The starting design was a 68-residue minibinder, modelled against a Bacillales protein, possibly just one domain of it, annotated as an Activator of Hsp90 ATPase homologue 1/2-like C-terminal domain-containing protein. Every structure and binding outcome here was computed, not measured.

Target: MNFDQRSVFIDADLDTVWKALTIDGSFSTWYAPGSEWTIPRLEAGEKAVFTLMPNEHNQLEEGEHVEMIFTIEEVIPNSRFSYSSDMDGLKFVFDLSPEEDGTRVHINMDGFELSLANLKAFAEGRELPNR

Starting design: QSIIFGGDNPNFAEIPDDIEFIKEMIEMVEKKLEELEKEGDSPDVKRFKKFLKVLLRTLRAKLEALQQ

Computed backbone of the complex, before any changes:
Amino acid sequence: MNFDQRSVFIDADLDTVWKALTIDGSFSTWYAPGSEWTIPRLEAGEKAVFTLMPNEHNQLEEGEHVEMIFTIEEVIPNSRFSYSSDMDGLKFVFDLSPEEDGTRVHINMDGFELSLANLKAFAEGRELPNR
Amino acid sequence: QSIIFGGDNPNFAEIPDDIEFIKEMIEMVEKKLEELEKEGDSPDVKRFKKFLKVLLRTLRAKLEALQQ
Repeated sequence: MNFDQRSVFIDADLDTVWKALTIDGSFSTWYAPGSEWTIPRLEAGEKAVFTLMPNEHNQLEEGEHVEMIFTIEEVIPNSRFSYSSDMDGLKFVFDLSPEEDGTRVHINMDGFELSLANLKAFAEGRELPNR
Repeated sequence: QSIIFGGDNPNFAEIPDDIEFIKEMIEMVEKKLEELEKEGDSPDVKRFKKFLKVLLRTLRAKLEALQQ
């Protein structure tokens, strides 16, 4: 039986999951509690900024922060949200599809298992499993 | 390389407890920092170097903890 670390089933409708991905206050909450994700305009070609703050998992000192700049690539409502790193061009693609009475979210790479679990909990209205 | 930027949790909580994997990541980050040190210090390069230095500190701390 194969485990898929690139996707998660969410017991919420497409619109709810779409908002969790694309509203910057929501994205910040599940993706990196305590850090900031800012999307001034949700449109292809616009910028998004992630500001990593000190936490128990990183070695940032008090008063330090790291900014990462991204370019929004695709905004297909209830279907696809994608962006790329301005530093190296790495593209992140979230795909949404209906599944049973909920939503399947897929990311185009490994390494998002904890974040996908947080997204699921957030969209379902539960406490985040990973801080 | 995707793990460095696309790393799941930006707080680095999803770095596997795998000594060999962490050593490989450290090598990749060290090489990228060497490359960037040869470039001019544009704002983008400075941000990228800062991110990689924080990641490197985190990886080394985790490696040390796993090897005790």

The binder sat on two supports. A loop near its N-terminus lay against target residues including Tyr31, Phe50, Leu52, His57 and Phe112, while its second helix covered target Gln59, Leu60, Glu64 to Ile69, and Met87. Each variant was built on, and compared with, the best design so far, called the reference. All changes were in the binder.

## Variant 1

Phe48, which rested on target Met87, was changed to Met, and Val54, against target Leu60 and Val66, to Ser. With these changes, the binder was predicted to hold the target far less firmly. No reliable pose emerged. A small polar serine may have covered that hydrophobic patch poorly, though either change could be responsible.

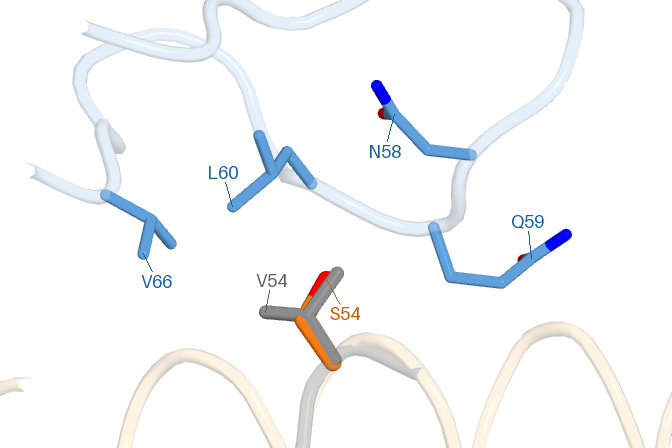
Val54 to Ser, overlaid on the reference pose near target Leu60 and Val66, with the old side chain gray, the new orange and target residues blue. In every panel, a dashed line is a polar contact in that particular model; the description keeps to bonds found in a majority of the models.

## Variant 2

Asn11, touching target His57, was changed to Asp, and Phe48, on target Met87, to Arg. The predicted verdict was an equivalent binder. Asp11 touched target Ala32 instead, and binder Arg47 gained a salt bridge to target Asp86. Arg48 still met target Met87, suggesting that its long aliphatic stem could stand in for the ring.

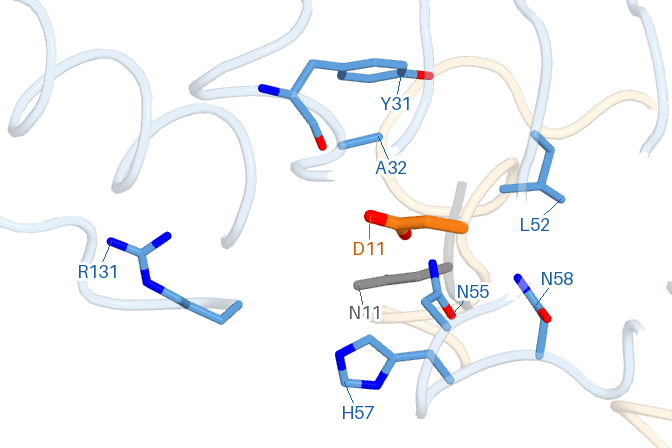
Asn11 to Asp, with target Ala32, Asn55 and His57.

## Variant 3

Pro10, against target Tyr31 and Phe50, was changed to Lys, and Val54, on target Leu60 and Val66, to Glu. In silico, affinity fell far below the reference. The complex could not be modelled with confidence. Both changes put charges against nonpolar surfaces, where shedding water was probably costly.

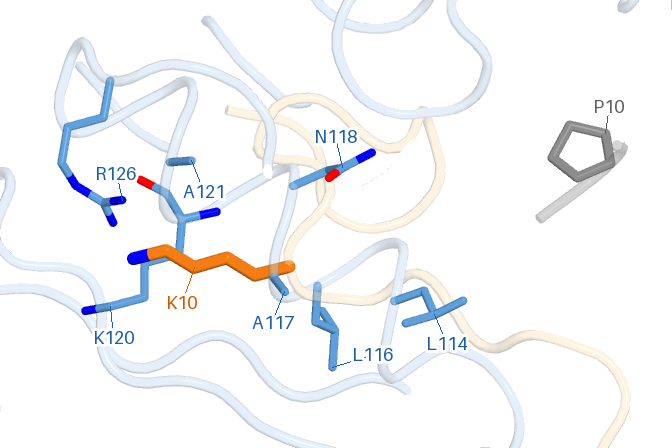
Pro10 to Lys, overlaid on the reference pose, with target Leu114, Leu116 and Ala117.

## Variant 4

Lys50, which touched target Val66 and hydrogen-bonded to the backbone of target His65, was changed to Arg. The binder was predicted to hold on about as firmly. The pose shifted and the Val66 contact went, but the hydrogen bond survived, as might be expected of another long, positive donor.

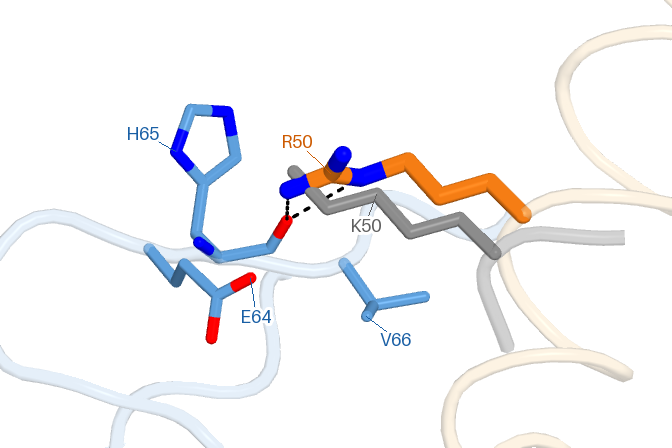
Lys50 to Arg, beside target Glu64, His65 and Val66.

## Variant 5

Phe5, grazing target Met87 and Asp88, was changed to His, and Pro10, on target Tyr31 and Phe50, to Ile. The computed verdict was a comparable binder. His5 hydrogen-bonded to target Asp88, Ile10 met target Met68, and the backbone of binder Gly7 bonded to target Tyr31. These gains may simply have offset proline's lost packing.

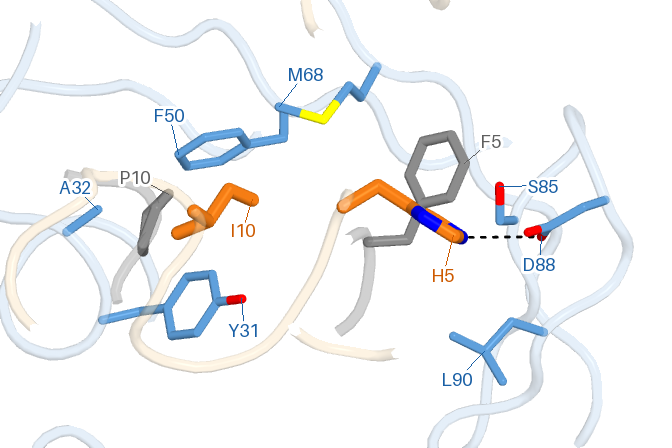
Pro10 to Ile and Phe5 to His, with target Tyr31, Phe50, Met68 and Asp88.

## Variant 6

Asp8, against target Phe112, was changed to Pro, and Phe51, on target Val66 and Met68, to Tyr. Modelled affinity improved greatly, and this variant became the reference.

In a shifted pose, Tyr51 kept both partners and added target Met87. Pro8 had no stable partner, but binder Asn9 now hydrogen-bonded to target Tyr31 and the Gly111 backbone. Proline may have stiffened the loop while tyrosine extended the helix's packing; their contributions could not be separated.

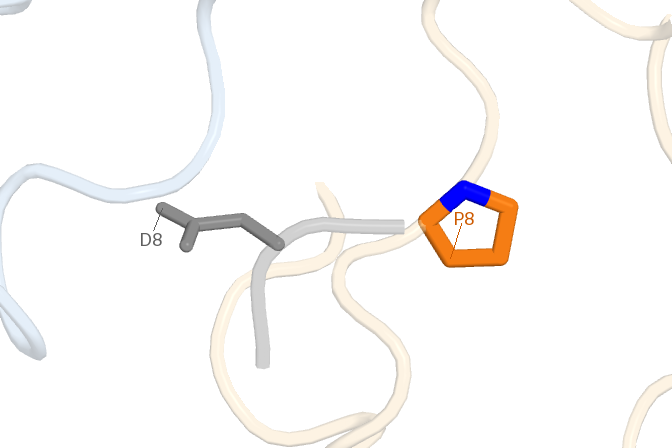
Asp8 to Pro, with the old binder overlaid on the new pose and no target residue near enough to draw.

## Variant 7

Phe5, barely reaching target Leu90, was changed to Tyr, and Ala13, on target His57, to Leu. The binder was predicted to grip less firmly. Tyr5 lay against target Asp88 and Leu90, but Leu13 only brushed His57, and binder Pro10 left target Phe70 and Phe92. The added bulk may have unseated the loop.

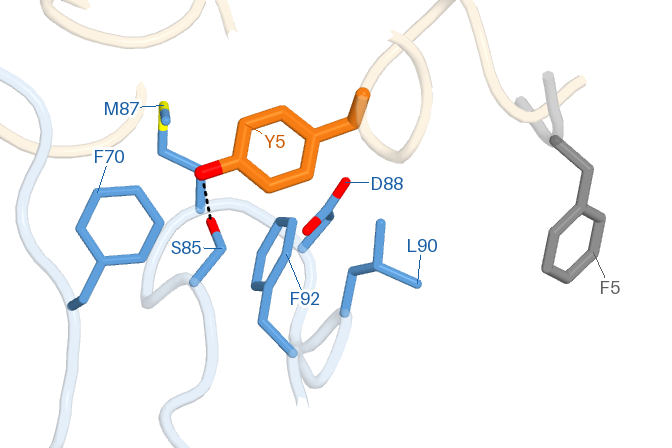
Phe5 to Tyr near target Asp88 and Leu90, with the old binder overlaid on the new pose.

## Variant 8

Ile3, skimming target Asp88 to Leu90, was changed to Phe. So was Arg57, which touched target Gln59 and formed a salt bridge with target Glu64. The predicted verdict was a badly impaired binder. Phe3 found no lasting contact, and Phe57 kept only Gln59. Losing the charge pair probably hurt, although binder Asn9 also lost its bonds to target Tyr31 and Gly111.

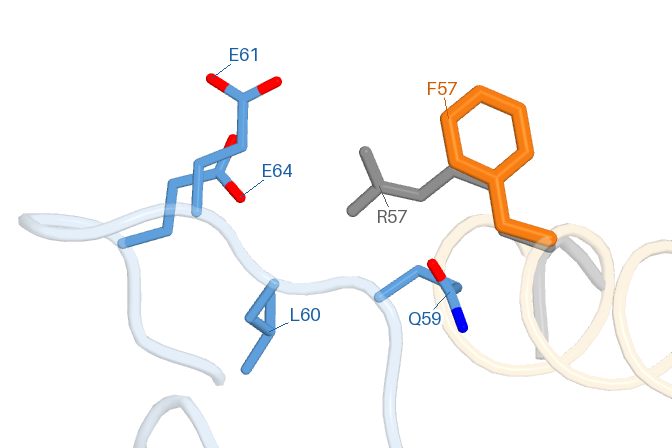
Arg57 to Phe, beside target Gln59 and Glu64.

## Variant 9

Pro10, by now against target Phe50, Phe70 and Phe92, was changed to Leu. In silico, affinity improved, and the leucine was carried into the new reference.

The pose moved, setting Leu10 on target Leu52. Binder Ser2 and Ile4 reached target Asp88, while binder Asn9 traded target Tyr31 and Gly111 for Asn55, His57 and Asn58. A more flexible backbone with a hydrophobic side chain may have let the loop settle more favorably.

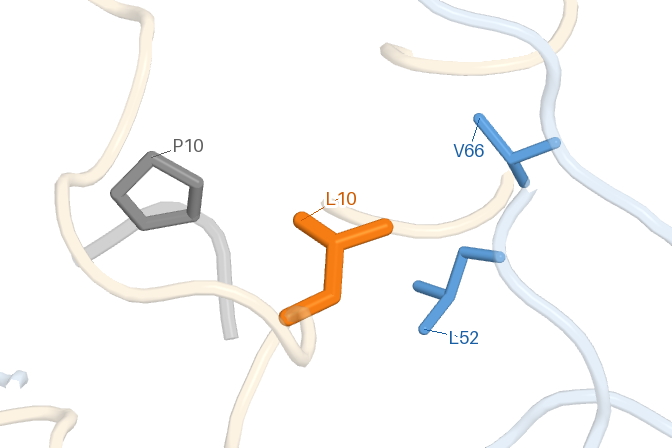
Pro10 to Leu near target Leu52 and Val66, with the old binder overlaid on the new pose.

## Variant 10

Asn9, hydrogen-bonded to target Asn55 and Asn58, was changed to Thr, and Lys50, now salt-bridged to target Glu64, to Trp. The binder's predicted hold was much weaker. Thr9 merely grazed target Met68, and binder Leu10 left target Leu52 as the pose shifted. Trp50 covered target Glu64 and Val66, but packing apparently could not replace the lost polar bonds.

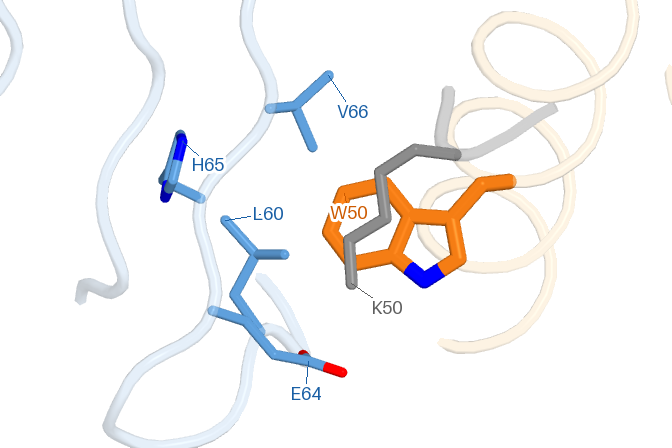
Lys50 to Trp, beside target Glu64 and Val66.

## Variant 11

Ser2, hydrogen-bonded to target Asp88, was changed to Asp, and Val54, on target Leu60 and Val66, to Leu. The computed verdict was an impaired binder. Leu54 kept its partners and added target Gln59, but Asp2 lost the hydrogen bond. Repulsion from target Asp88 was a plausible cause, though leucine's bulk may also have mattered.

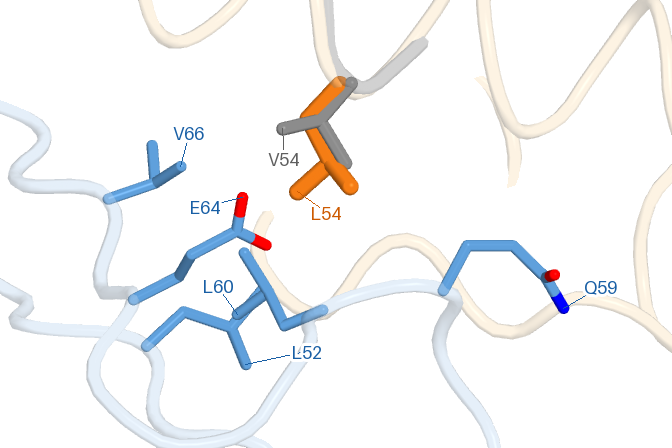
Val54 to Leu, with target Gln59, Leu60 and Val66.

## Variant 12

Gly7, in faint contact with target Asp110 to Phe112, was changed to Lys, and Asn9, engaged with target Asn55, His57 and Asn58, to Gln. Modelled affinity rose, and both changes joined the reference.

Lys7 lay along target Met109 and Phe112 and hydrogen-bonded to the Asp110 backbone. Gln9 touched target Tyr31 and Phe112, bonding to Ser115 and the Tyr31 backbone. Between them, binder Pro8 settled against target Met68, Phe70 and Phe92. The two longer side chains probably anchored the loop together, outweighing the contacts lost by binder Ser2 and Ile4.

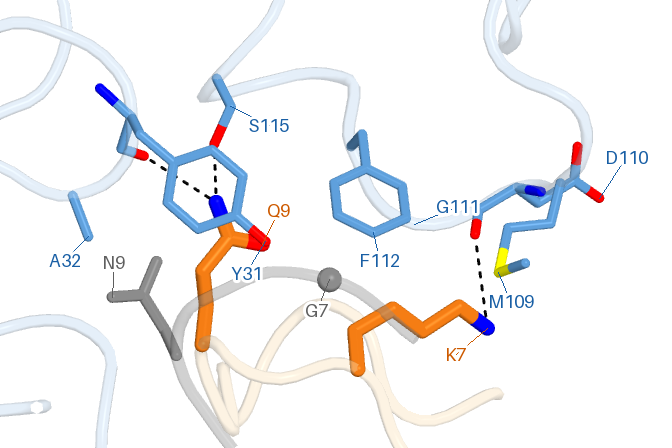
Asn9 to Gln and Gly7 to Lys, with target Tyr31, Asp110, Phe112 and Ser115.

## Variant 13

Arg47, on target Glu67 and Ile69, was changed to Glu, and Tyr51, on target Val66, Met68 and Met87, back to Phe. The binder was predicted to hold far less firmly. In the altered pose, Glu47 bonded to the target Glu67 backbone, Phe51 kept only Met68, and binder Pro8 left target Phe70 and Phe92. Both the charge reversal beside an acidic residue and the reduced packing may have contributed.

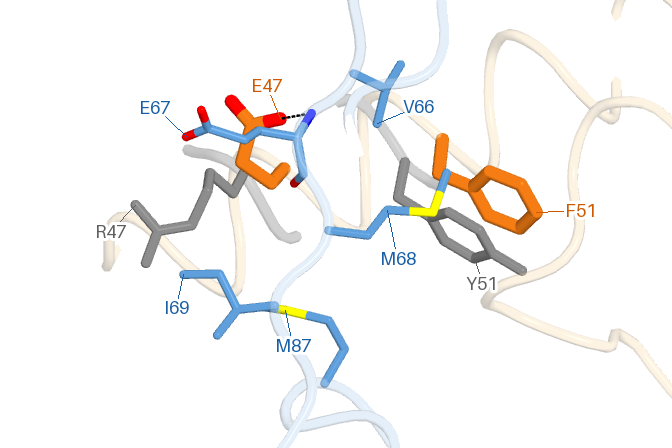
Arg47 to Glu and Tyr51 to Phe, with target Val66, Glu67, Met68 and Met87.

## Variant 14

Gln9, bonded to target Tyr31 and Ser115, and Lys50, paired with target Glu64, were both changed to Val. The predicted verdict was a much poorer binder. The pose shifted, leaving Val9 without a consistent partner and Val50 just brushing target His65 and Val66. Valine likely lacked both the reach and the polar groups these sites used.

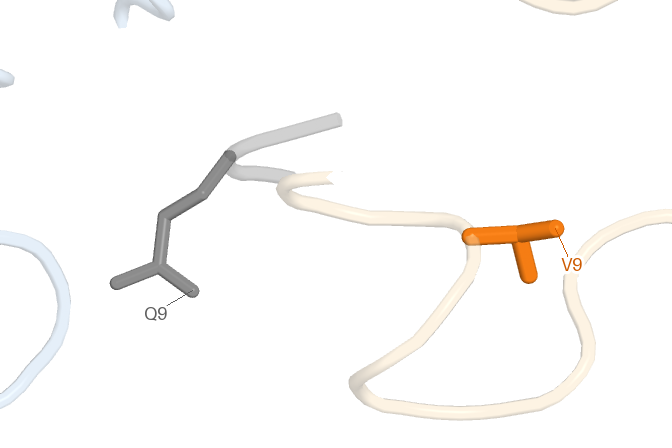
Gln9 to Val, with the old binder overlaid on the new pose and no target residue near enough to draw.

## Variant 15

Phe5, on target Asp88, was changed to His, and Gln9, on target Tyr31, Phe112 and Ser115, to Glu. In silico, affinity declined steeply. His5 lost contact as the pose moved, and Glu9 bonded to target Ser85, close to the like charge of Asp88. Histidine had been tolerated in variant 5, so suspicion fell on glutamate, which cannot donate hydrogen bonds as glutamine does.

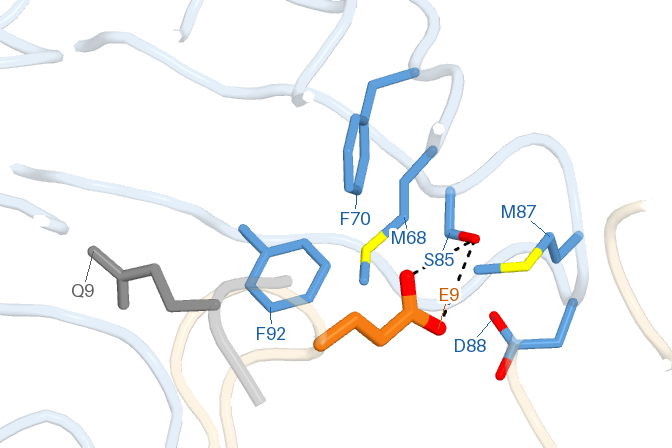
Gln9 to Glu near target Ser85 and Asp88, with the old binder overlaid on the new pose.

## Variant 16

Leu10, on target Leu52, was changed to Lys, and Asn11, on target His57, to Gly. The binder's predicted grip was far looser. Lys10 turned to His57, Gly11 scarcely reached Leu52, and binder Pro8 left target Met68, Phe70 and Phe92. Losing a hydrophobic side chain while adding flexibility probably dislodged the loop.

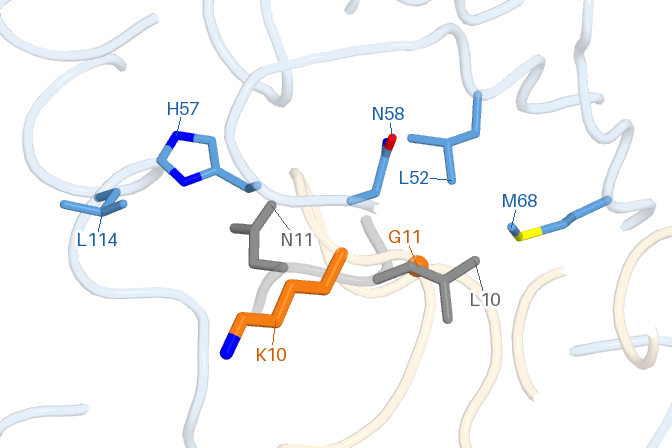
Leu10 to Lys and Asn11 to Gly, with target Leu52 and His57.

## What the predictions favor

The best design was variant 12, carrying Gly7 to Lys, Asp8 to Pro, Asn9 to Gln, Pro10 to Leu and Phe51 to Tyr. It was predicted to bind far better than the start, with a confidently modelled interface.

Final design: QSIIFGKPQLNFAEIPDDIEFIKEMIEMVEKKLEELEKEGDSPDVKRFKKYLKVLLRTLRAKLEALQQ

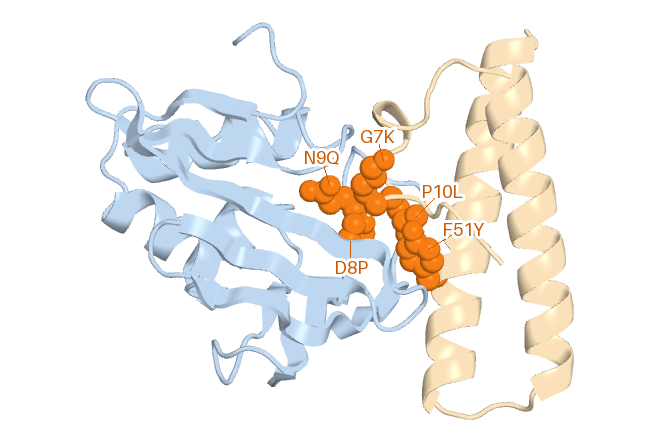
The final complex, with the target pale blue, the binder pale orange and the changed side chains as orange spheres.

In the binder's loop, the predictions favored proline at position 8, against target Phe50, Met68, Phe70 and Phe92, flanked by long hydrogen-bond donors: Lys7 toward target Asp110, and Gln9 toward target Tyr31 and Ser115. Position 10 suited a hydrophobic residue on target Leu52, and leucine there was the only gain traced to a single change.

On the helix, they favored Tyr51 over target Val66, Met68 and Met87, and a compact, nonpolar Val54 on target Leu60 and Val66. Positive side chains at 47, 50 and 57 suited the acidic edge formed by target Glu64 and Glu67.

Though the evidence came mostly from paired changes, the predictions argued against polar residues at 54, lysine at 10, short branched or acidic residues at 9, acids near target Asp88, and removing the positive charges that faced the target's glutamates.